# Replacements in a minibinder against a DUF427 protein

The target is a DUF427 domain-containing protein from Rhodospirillales.

Target sequence: MPTAIWKKAILAESKIIAHVEGNAYFPLKTVNSKFVRANPSLHKTFCHWKGFASYFDVIVGKDINIGAAWEYKKPYKEAYIIKNHIAFWNGVEIIDAPSGRGLVEGTPSEKFCKSGWESLCWLIRHSENDTLDHNDLLEHTGLTKDQFDEAWNIPDVARYAKRYRWRIQSRTPLLLKRCKGKPINPR

Starting binder sequence: SAALDAFIDAIMEFMDPDDVYEMSADEFVSKLKSHLSSAGFTESAPMSVRRVGGDSLASLIYTLRLQDEDGNRFRVEMGFDSDDKSVRIRVSQQ

A model of the two together, with the target as the first chain:
Amino acid sequence: MPTAIWKKAILAESKIIAHVEGNAYFPLKTVNSKFVRANPSLHKTFCHWKGFASYFDVIVGKDINIGAAWEYKKPYKEAYIIKNHIAFWNGVEIIDAPSGRGLVEGTPSEKFCKSGWESLCWLIRHSENDTLDHNDLLEHTGLTKDQFDEAWNIPDVARYAKRYRWRIQSRTPLLLKRCKGKPINPR
Amino acid sequence: SAALDAFIDAIMEFMDPDDVYEMSADEFVSKLKSHLSSAGFTESAPMSVRRVGGDSLASLIYTLRLQDEDGNRFRVEMGFDSDDKSVRIRVSQQ
């Protein structure tokens, strides 16, 4: 069962979590409020497609991990899956989840719609390729050309691709190329 | 705080996902400042810009200082990297 641990304290534990961008998001109701406290004096940080993150401190006895958890209280529509959920970083250990993938079965939306947009976003996030052309995008997503063209016309796709260091090298024919440098790791 | 929540809501209205990545940093900041002014948040001090990092990894940091009609003060930091069009935004109440 997915469990968040710091200094041997269980911060949250849930069979059902949301996976977003390699982070395990626990339902807020599963959080042990003894160890996790909102810190409104910390900066709020912006994610282009999730909204503003609010931060929590993790406190175990004398030990304080400042800003070690975050929540999107008013997420944009595309991130509603993480509404009322909390994620952890900065030395908080997540156990019983695949390392580097952060996902376990039983996401709140196991029926998560296989929309063209969601399939395309998944490919953009997880592809190991340095380039993606139109045919690559169709083959990897299983979308028809019309479904792809509909999904690509959604402004969020271009923004989402940019977040994972993809740029549009050409529009006709469509070619994405991975930028040099590290991917932006969203919180 | 209710004041900070209202300020964040105003920023999120501006950040509705269309086309912010197709403009310059100066244009983005100018449009955001104009939007916030229309929402009742006016500059309380001059905007500052600083460059951080080396030649190939330079970032521009814009800092806005704003206030609402009640005198609540807010700080917005916007980071623009030289190698992409993404913006990092940090917001706090002073």

Every structure and binding outcome described here comes from computation, not from experiment.

## Trial 1: M15->A + D18->E + R90->Y

In the starting binder, M15 in helix 1 rests on target F46, R90 in strand 4 hydrogen-bonds to target H43, and D18 in helix 2 has no stable partner. The result is a large predicted loss. The variant cannot be placed reliably on the target, so the cause is unclear, although alanine would cover less of target F46.

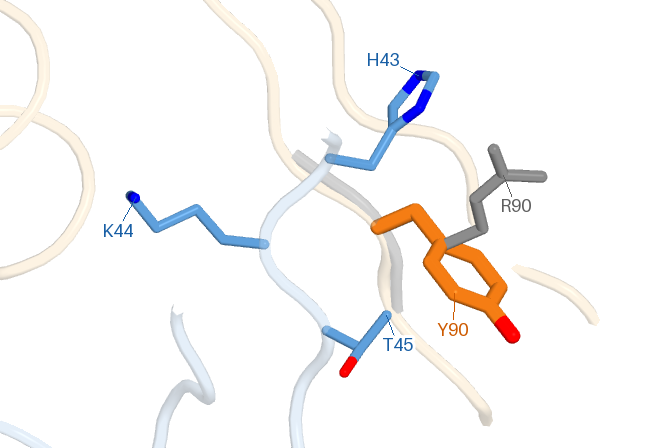
R90->Y near target H43, K44 and T45, overlaid on the earlier pose, with the old side chain gray, the new one orange and target residues blue. Only one of the repeated predictions is pictured each time, with dashes for its possible hydrogen bonds; the text follows the consensus of the predictions, so the two can differ.

## Trial 2: L4->Y + Y21->F

Binder L4 in helix 1 lies against target K44, while Y21 in helix 2 makes no lasting contact. A large predicted loss follows relative to the start. No dependable binding arrangement emerges. Tyrosine may be too bulky at position 4, but its effect cannot be separated from the removal of the hydroxyl at position 21.

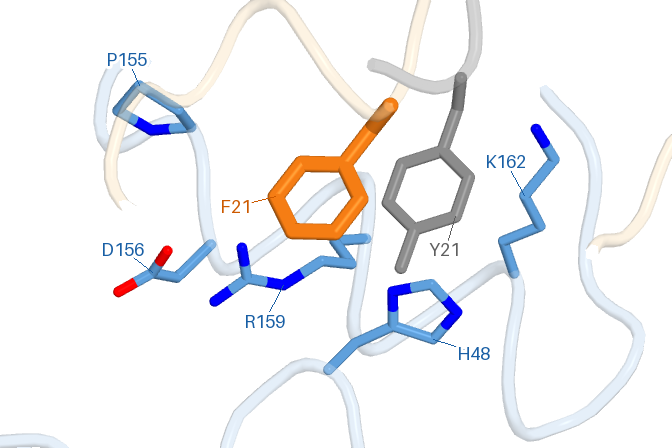
Y21->F overlaid on the earlier pose, near target H48, R159 and K162.

## Trial 3: I89->F + V91->D

In binder strand 4, I89 and V91 pair with the backbones of target F46 and K44, respectively, and both touch target F52. Replacing them brings a large predicted loss, and the starting design remains the running best. The modelled placement is uncertain. Plausibly, a larger ring or a buried charge fits poorly against the aromatic patch and disturbs the strand pairing.

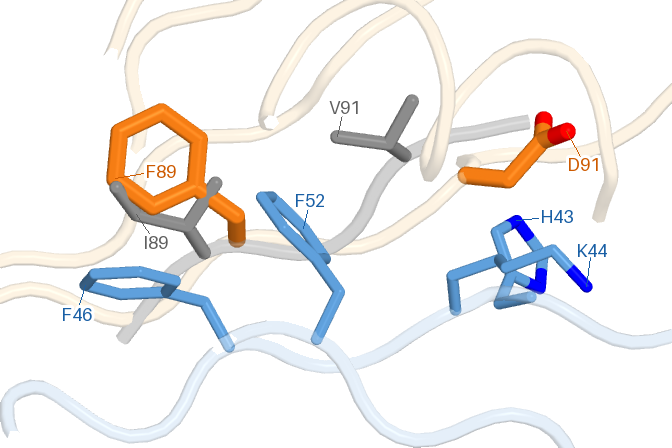
I89->F + V91->D overlaid on the earlier pose, beside target K44, F46 and F52.

## Trial 4: D84->V + R90->V

Binder loop residue D84 has no regular partner, whereas R90 both leans on and hydrogen-bonds to target H43. Predicted binding is essentially unchanged, and the pair is not kept. The binder shifts, with V84 meeting target K182 and V90 still touching target H43. The arginine's hydrogen bond appears dispensable, unless the new loop contact offsets its absence.

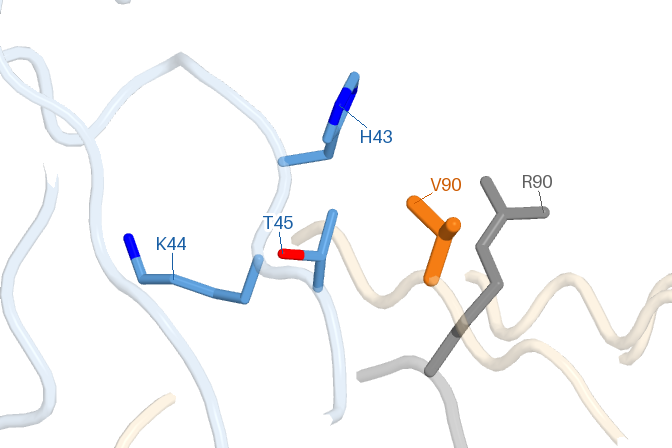
R90->V beside target H43, K44 and T45.

## Trial 5: D9->S + P17->K + D83->E

D9 in binder helix 1 forms a salt bridge with target K74, and loop residues P17 and D83 make no consistent contact. This trial gives a predicted loss against the start. Without a trustworthy model of the complex, the reason remains open. Removing an acid and adding a lysine might both be unfavorable near a site rich in basic residues.

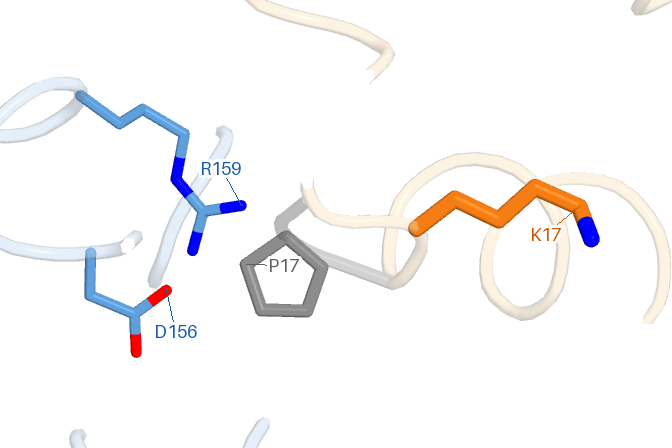
P17->K overlaid on the earlier pose, near target D156 and R159.

## Trial 6: I11->V + V87->A

Binder I11 in helix 1 sits against target F52, while V87, in the loop before strand 4, has no stable contact. The two smaller side chains yield a predicted gain, making this variant the running best.

V11 still touches target F52, and A87 forms a backbone hydrogen bond with target P183. As the binder shifts, D16 and D18 form salt bridges with target R163 and K162, respectively, and R90 reaches target T45. Reduced bulk may let the binder settle more favorably, though neither replacement can be credited alone.

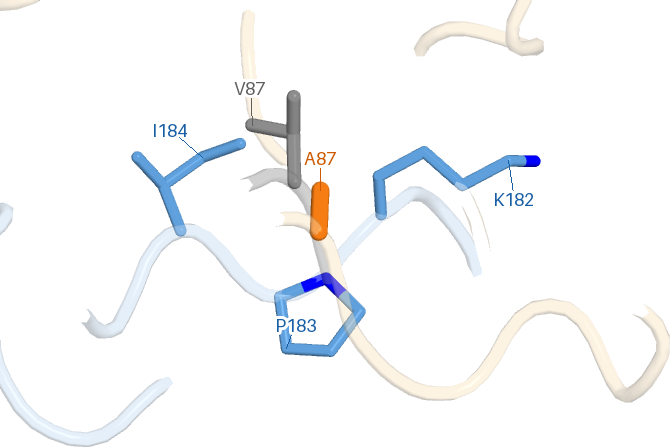
V87->A near target K182, P183 and I184, with the old binder overlaid on the new pose.

## Trial 7: I8->E + D16->Q

Both positions lie in binder helix 1. I8 contacts target K44 and F52, while D16 touches target Y76 and pairs with target R163. The outcome is a predicted gain, and both replacements are carried forward.

E8 preserves the contacts of isoleucine and adds a salt bridge with target K44. Q16 stays on target Y76 but gives up the ion pair. Glutamate probably suits position 8 because its methylene groups can cover the aromatic ring while its carboxylate meets the lysine, although the contribution of Q16 is unresolved.

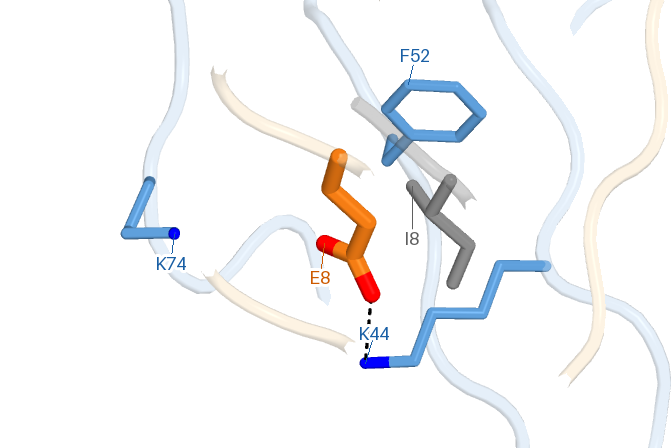
I8->E among target K44, F52 and K74.

## Trial 8: D9->H + E77->H + S92->L

Binder D9 pairs with target K74. E77 in strand 3 only grazes target H43, which S92 in strand 4 also contacts. Together the replacements produce a predicted gain and join the running best.

H77 lies against target H43 and hydrogen-bonds to it, and L92 spans target S41 and H43. H9 has no lasting contact, but binder D5 takes over the salt bridge with target K74. Fuller enclosure of the target histidine, with the lysine still paired, is a likely explanation.

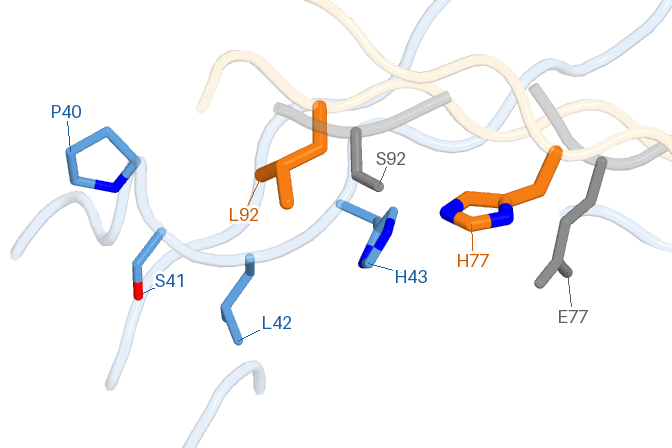
S92->L + E77->H beside target P40, S41, L42 and H43.

## Trial 9: E22->D + L57->E + L92->S

In the running best, E22 in helix 2 forms a salt bridge with target R167, loop residue L57 has no stable partner, and L92 covers target S41 and H43. The predicted loss is large. Neither D22 nor E57 engages the target, and S92 retains only target H43. Shorter side chains at positions 22 and 92 may weaken two separate parts of the interface.

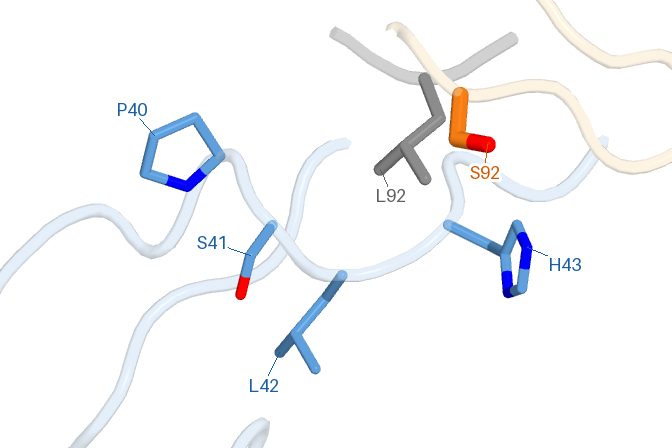
L92->S beside target P40, S41, L42 and H43.

## Trial 10: E22->D + K85->F + R90->Y

Binder E22 pairs with target R167, loop residue K85 lacks a regular contact, and R90 lies across target H43 and T45. The combination is set aside after a predicted loss. D22 switches to target K162, F85 just brushes target I184, and Y90 keeps the arginine's neighbors. The new salt bridge may be a poor substitute for the old, though either aromatic replacement could also contribute.

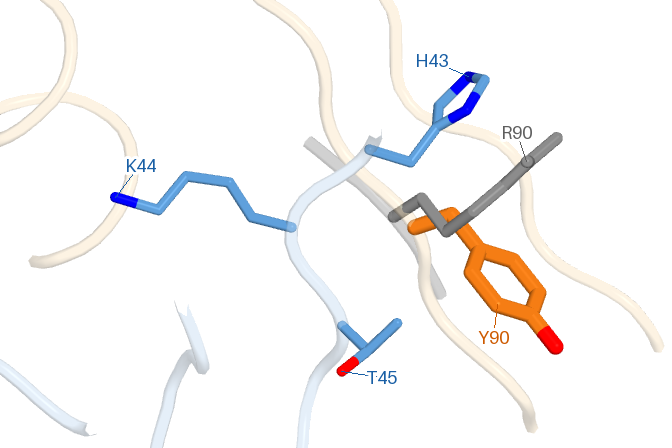
R90->Y next to target H43, K44 and T45.

## Trial 11: L4->M + M12->Q + L57->E

M12 in binder helix 1 nestles among target G51, F52 and Y76. L4 touches target K44, and L57 makes no consistent contact. This variant shows a large predicted loss.

M4 stays on target K44, while Q12 remains against both rings and hydrogen-bonds to the backbones of target F52 and K74. The binder moves, so that D18 gains a salt bridge with target R159 and D5 loses its bridge with target K74. The new hydrogen bonds may not repay the cost of stripping water from an amide.

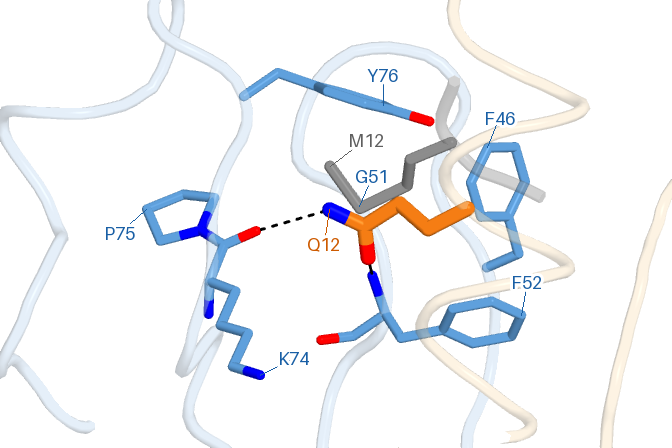
M12->Q among target G51, F52, K74 and Y76.

## Trial 12: M12->Q + G54->S + S86->I

Binder M12 contacts target G51, F52 and Y76. In the binder's loops, G54 has no lasting partner and S86 skims target I184. A large predicted loss results, with no reliable placement from which to read new contacts. The shared glutamine suggests the same polarity problem as in trial 11, but the loop replacements cannot be excluded.

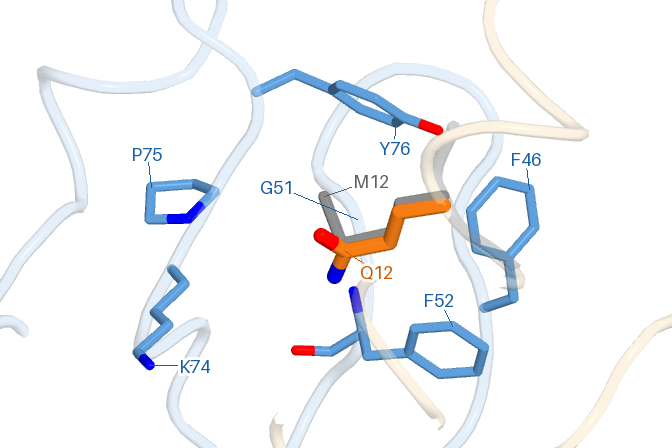
M12->Q overlaid on the earlier pose, near target F46, F52 and Y76.

## Trial 13: L57->E + S86->I

Of these binder loop residues, only S86 approaches the target, lightly touching its I184. There is no clear predicted gain or loss, so the running best stands. I86 rests more fully on target I184, and E57 stays unengaged. Both appear tolerated, which points toward their companion replacements as the causes in trials 9, 11 and 12.

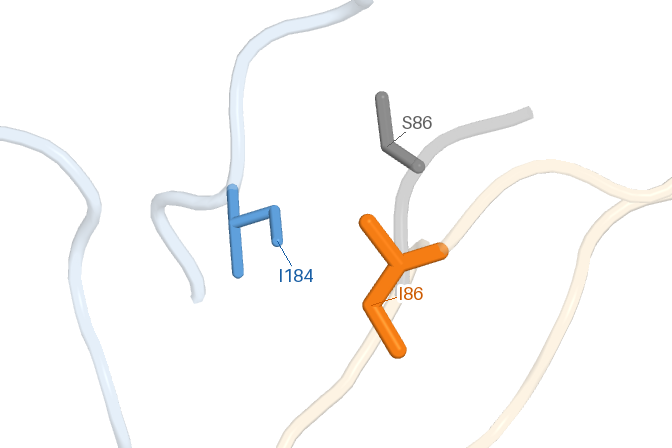
S86->I beside target I184, with the old binder overlaid on the new pose.

## Trial 14: M12->Q + E22->D

Binder M12 occupies the patch formed by target G51, F52 and Y76, and E22 reaches target R167. Changing both causes a large predicted loss. Q12 keeps these neighbors and again bonds to the target backbone, but D22 has no partner, and binder D5 turns from target K74 to target K44. A polar group in the aromatic patch probably compounds the missing salt bridge at position 22.

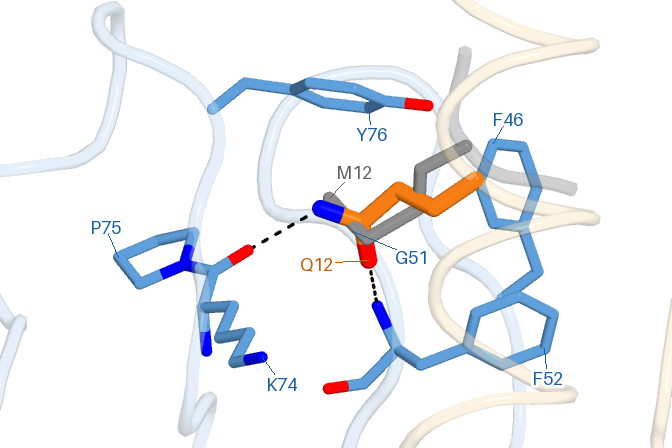
M12->Q beside target G51, F52, K74 and Y76.

## Trial 15: Y21->M + A87->N + V91->Q

In the running best, Y21 leans on target H48 and A87 no longer holds a steady contact. V91 pairs with the backbone of target K44 and touches target F52. The trial ends in a large predicted loss.

The binder adopts a different orientation, with M21 grazing target H48 and N87 grazing target R159. Q91 touches target H43 and lacks the backbone pairing. Together with trial 3, this suggests that position 91 needs a compact nonpolar side chain, although neither trial isolates it.

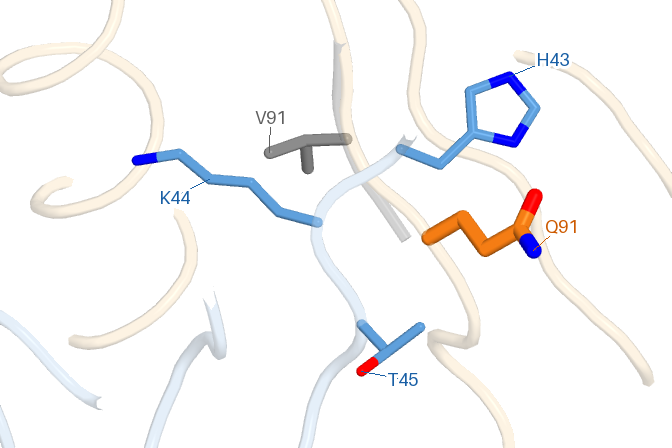
V91->Q near target H43, K44 and T45, with the old binder overlaid on the new pose.

## Trial 16: Y21->F + E22->D

These neighbors in binder helix 2 contact target H48 and R167, respectively. Both replacements are conservative, yet they give a predicted loss. F21 loses its contact, and D22 only brushes target K162. Elsewhere, binder I89 separates from target F52 and binder R90 from target T45. The hydroxyl and the longer acid may help seat the binder as a whole.

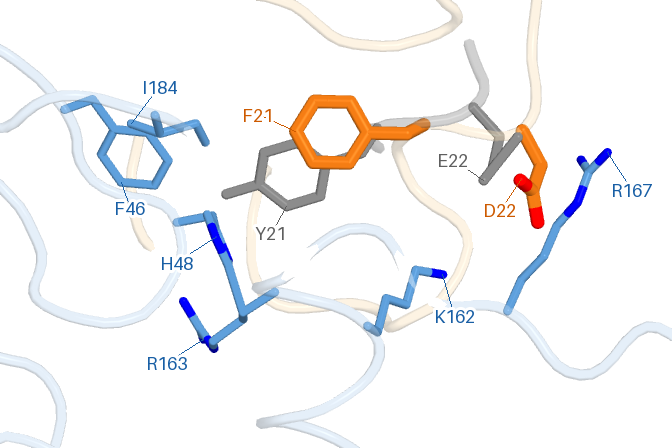
Y21->F + E22->D near target H48, K162 and R167.

## Trial 17: M12->Q + K85->F

Binder M12 lies against target G51, F52 and Y76, while K85 has no stable partner. Compared with the running best, this is a predicted loss. Q12 retains those contacts and adds hydrogen bonds to the target backbone, F85 stays unengaged, and binder D5 loses target K74. Every variant containing Q12 loses ground, which supports a preference for methionine even though glutamine is never tested alone.

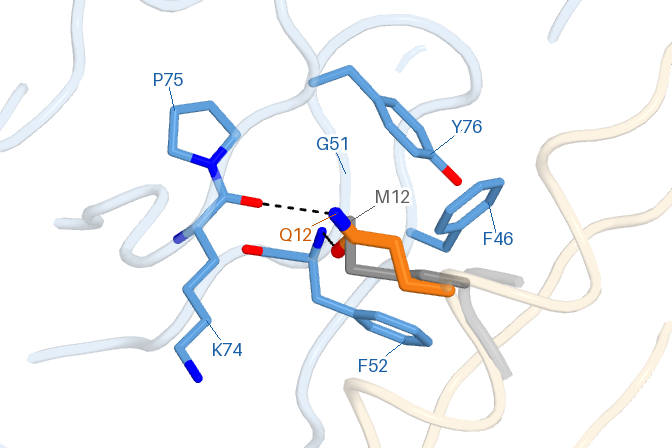
M12->Q surrounded by target G51, F52, K74 and Y76.

## Trial 18: M15->Y + S56->Y

Binder M15 rests on target F46, and loop residue S56 makes no regular contact. The two tyrosines lead to a predicted loss.

Y15 touches target F46 and H48 and makes a backbone hydrogen bond to target Y76, while Y56 skims target R167. The binder shifts, bringing P17 onto target Y76 and D81 into a salt bridge with target K162. However, binder Q16 and Y21 lose their contacts with target Y76 and H48, and H77 loses its hydrogen bond to target H43. The added bulk seems to displace more useful interactions than it creates.

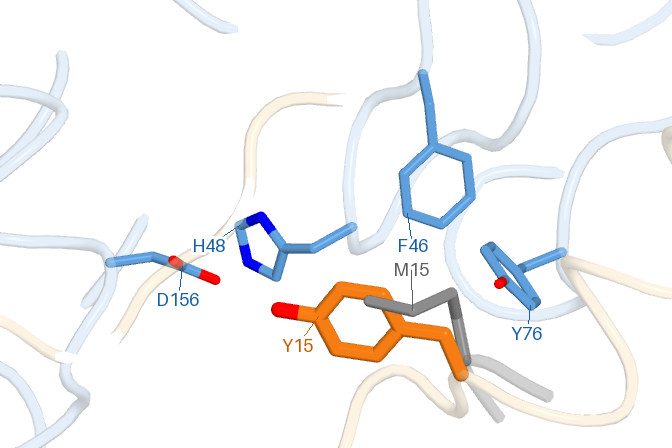
M15->Y near target F46, H48 and Y76, with the old binder overlaid on the new pose.

## Overall best: I8->E + D9->H + I11->V + D16->Q + E77->H + V87->A + S92->L

The overall best is the design from trial 8, which also carries the replacements from trials 6 and 7. It shows a large predicted gain over the start, and its interface is modelled with confidence.

Final binder sequence: SAALDAFEHAVMEFMQPDDVYEMSADEFVSKLKSHLSSAGFTESAPMSVRRVGGDSLASLIYTLRLQDEDGNRFRVHMGFDSDDKSARIRVLQQ

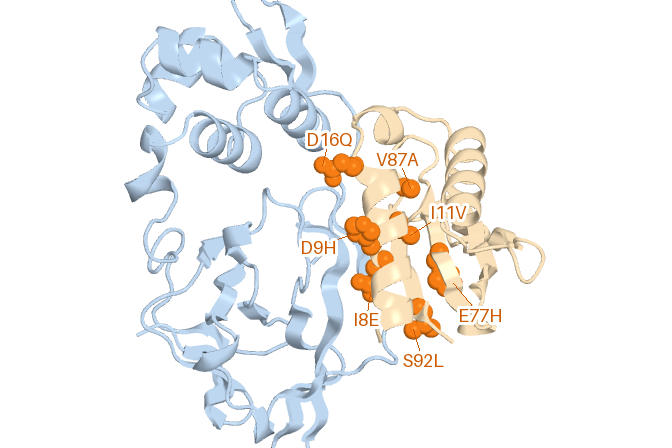
The whole final complex, with the target pale blue, the binder pale orange and side chains that differ from the start shown as orange spheres.

The predictions favor a binder that pairs a strand with the target backbone and covers the adjoining aromatic patch. Binder I89 and V91 provide the pairing with target F46 and K44. Together with V11, M12 and M15, they also supply nonpolar side chains of moderate size for target F46, F52 and Y76.

Around this core, the favored design offers acids to the target's basic residues: binder D5 to target K74, E8 to target K44, E22 to target R167 and D84 to target R165. Length appears to matter at position 22, where aspartate never keeps the same salt bridge. Binder H77 and L92 give target H43 a hydrogen-bonding partner and a nonpolar neighbor, while binder Y21 rests on target H48.

The predictions disfavor variants with polar residues at binder positions 12 or 91, a shorter acid at 22, alanine or tyrosine at 15, or a replacement for the tyrosine at 21. These preferences are inferred from combined replacements. Added loop contacts and hydrogen bonds do not reliably bring a predicted gain, particularly when existing contacts are lost in exchange.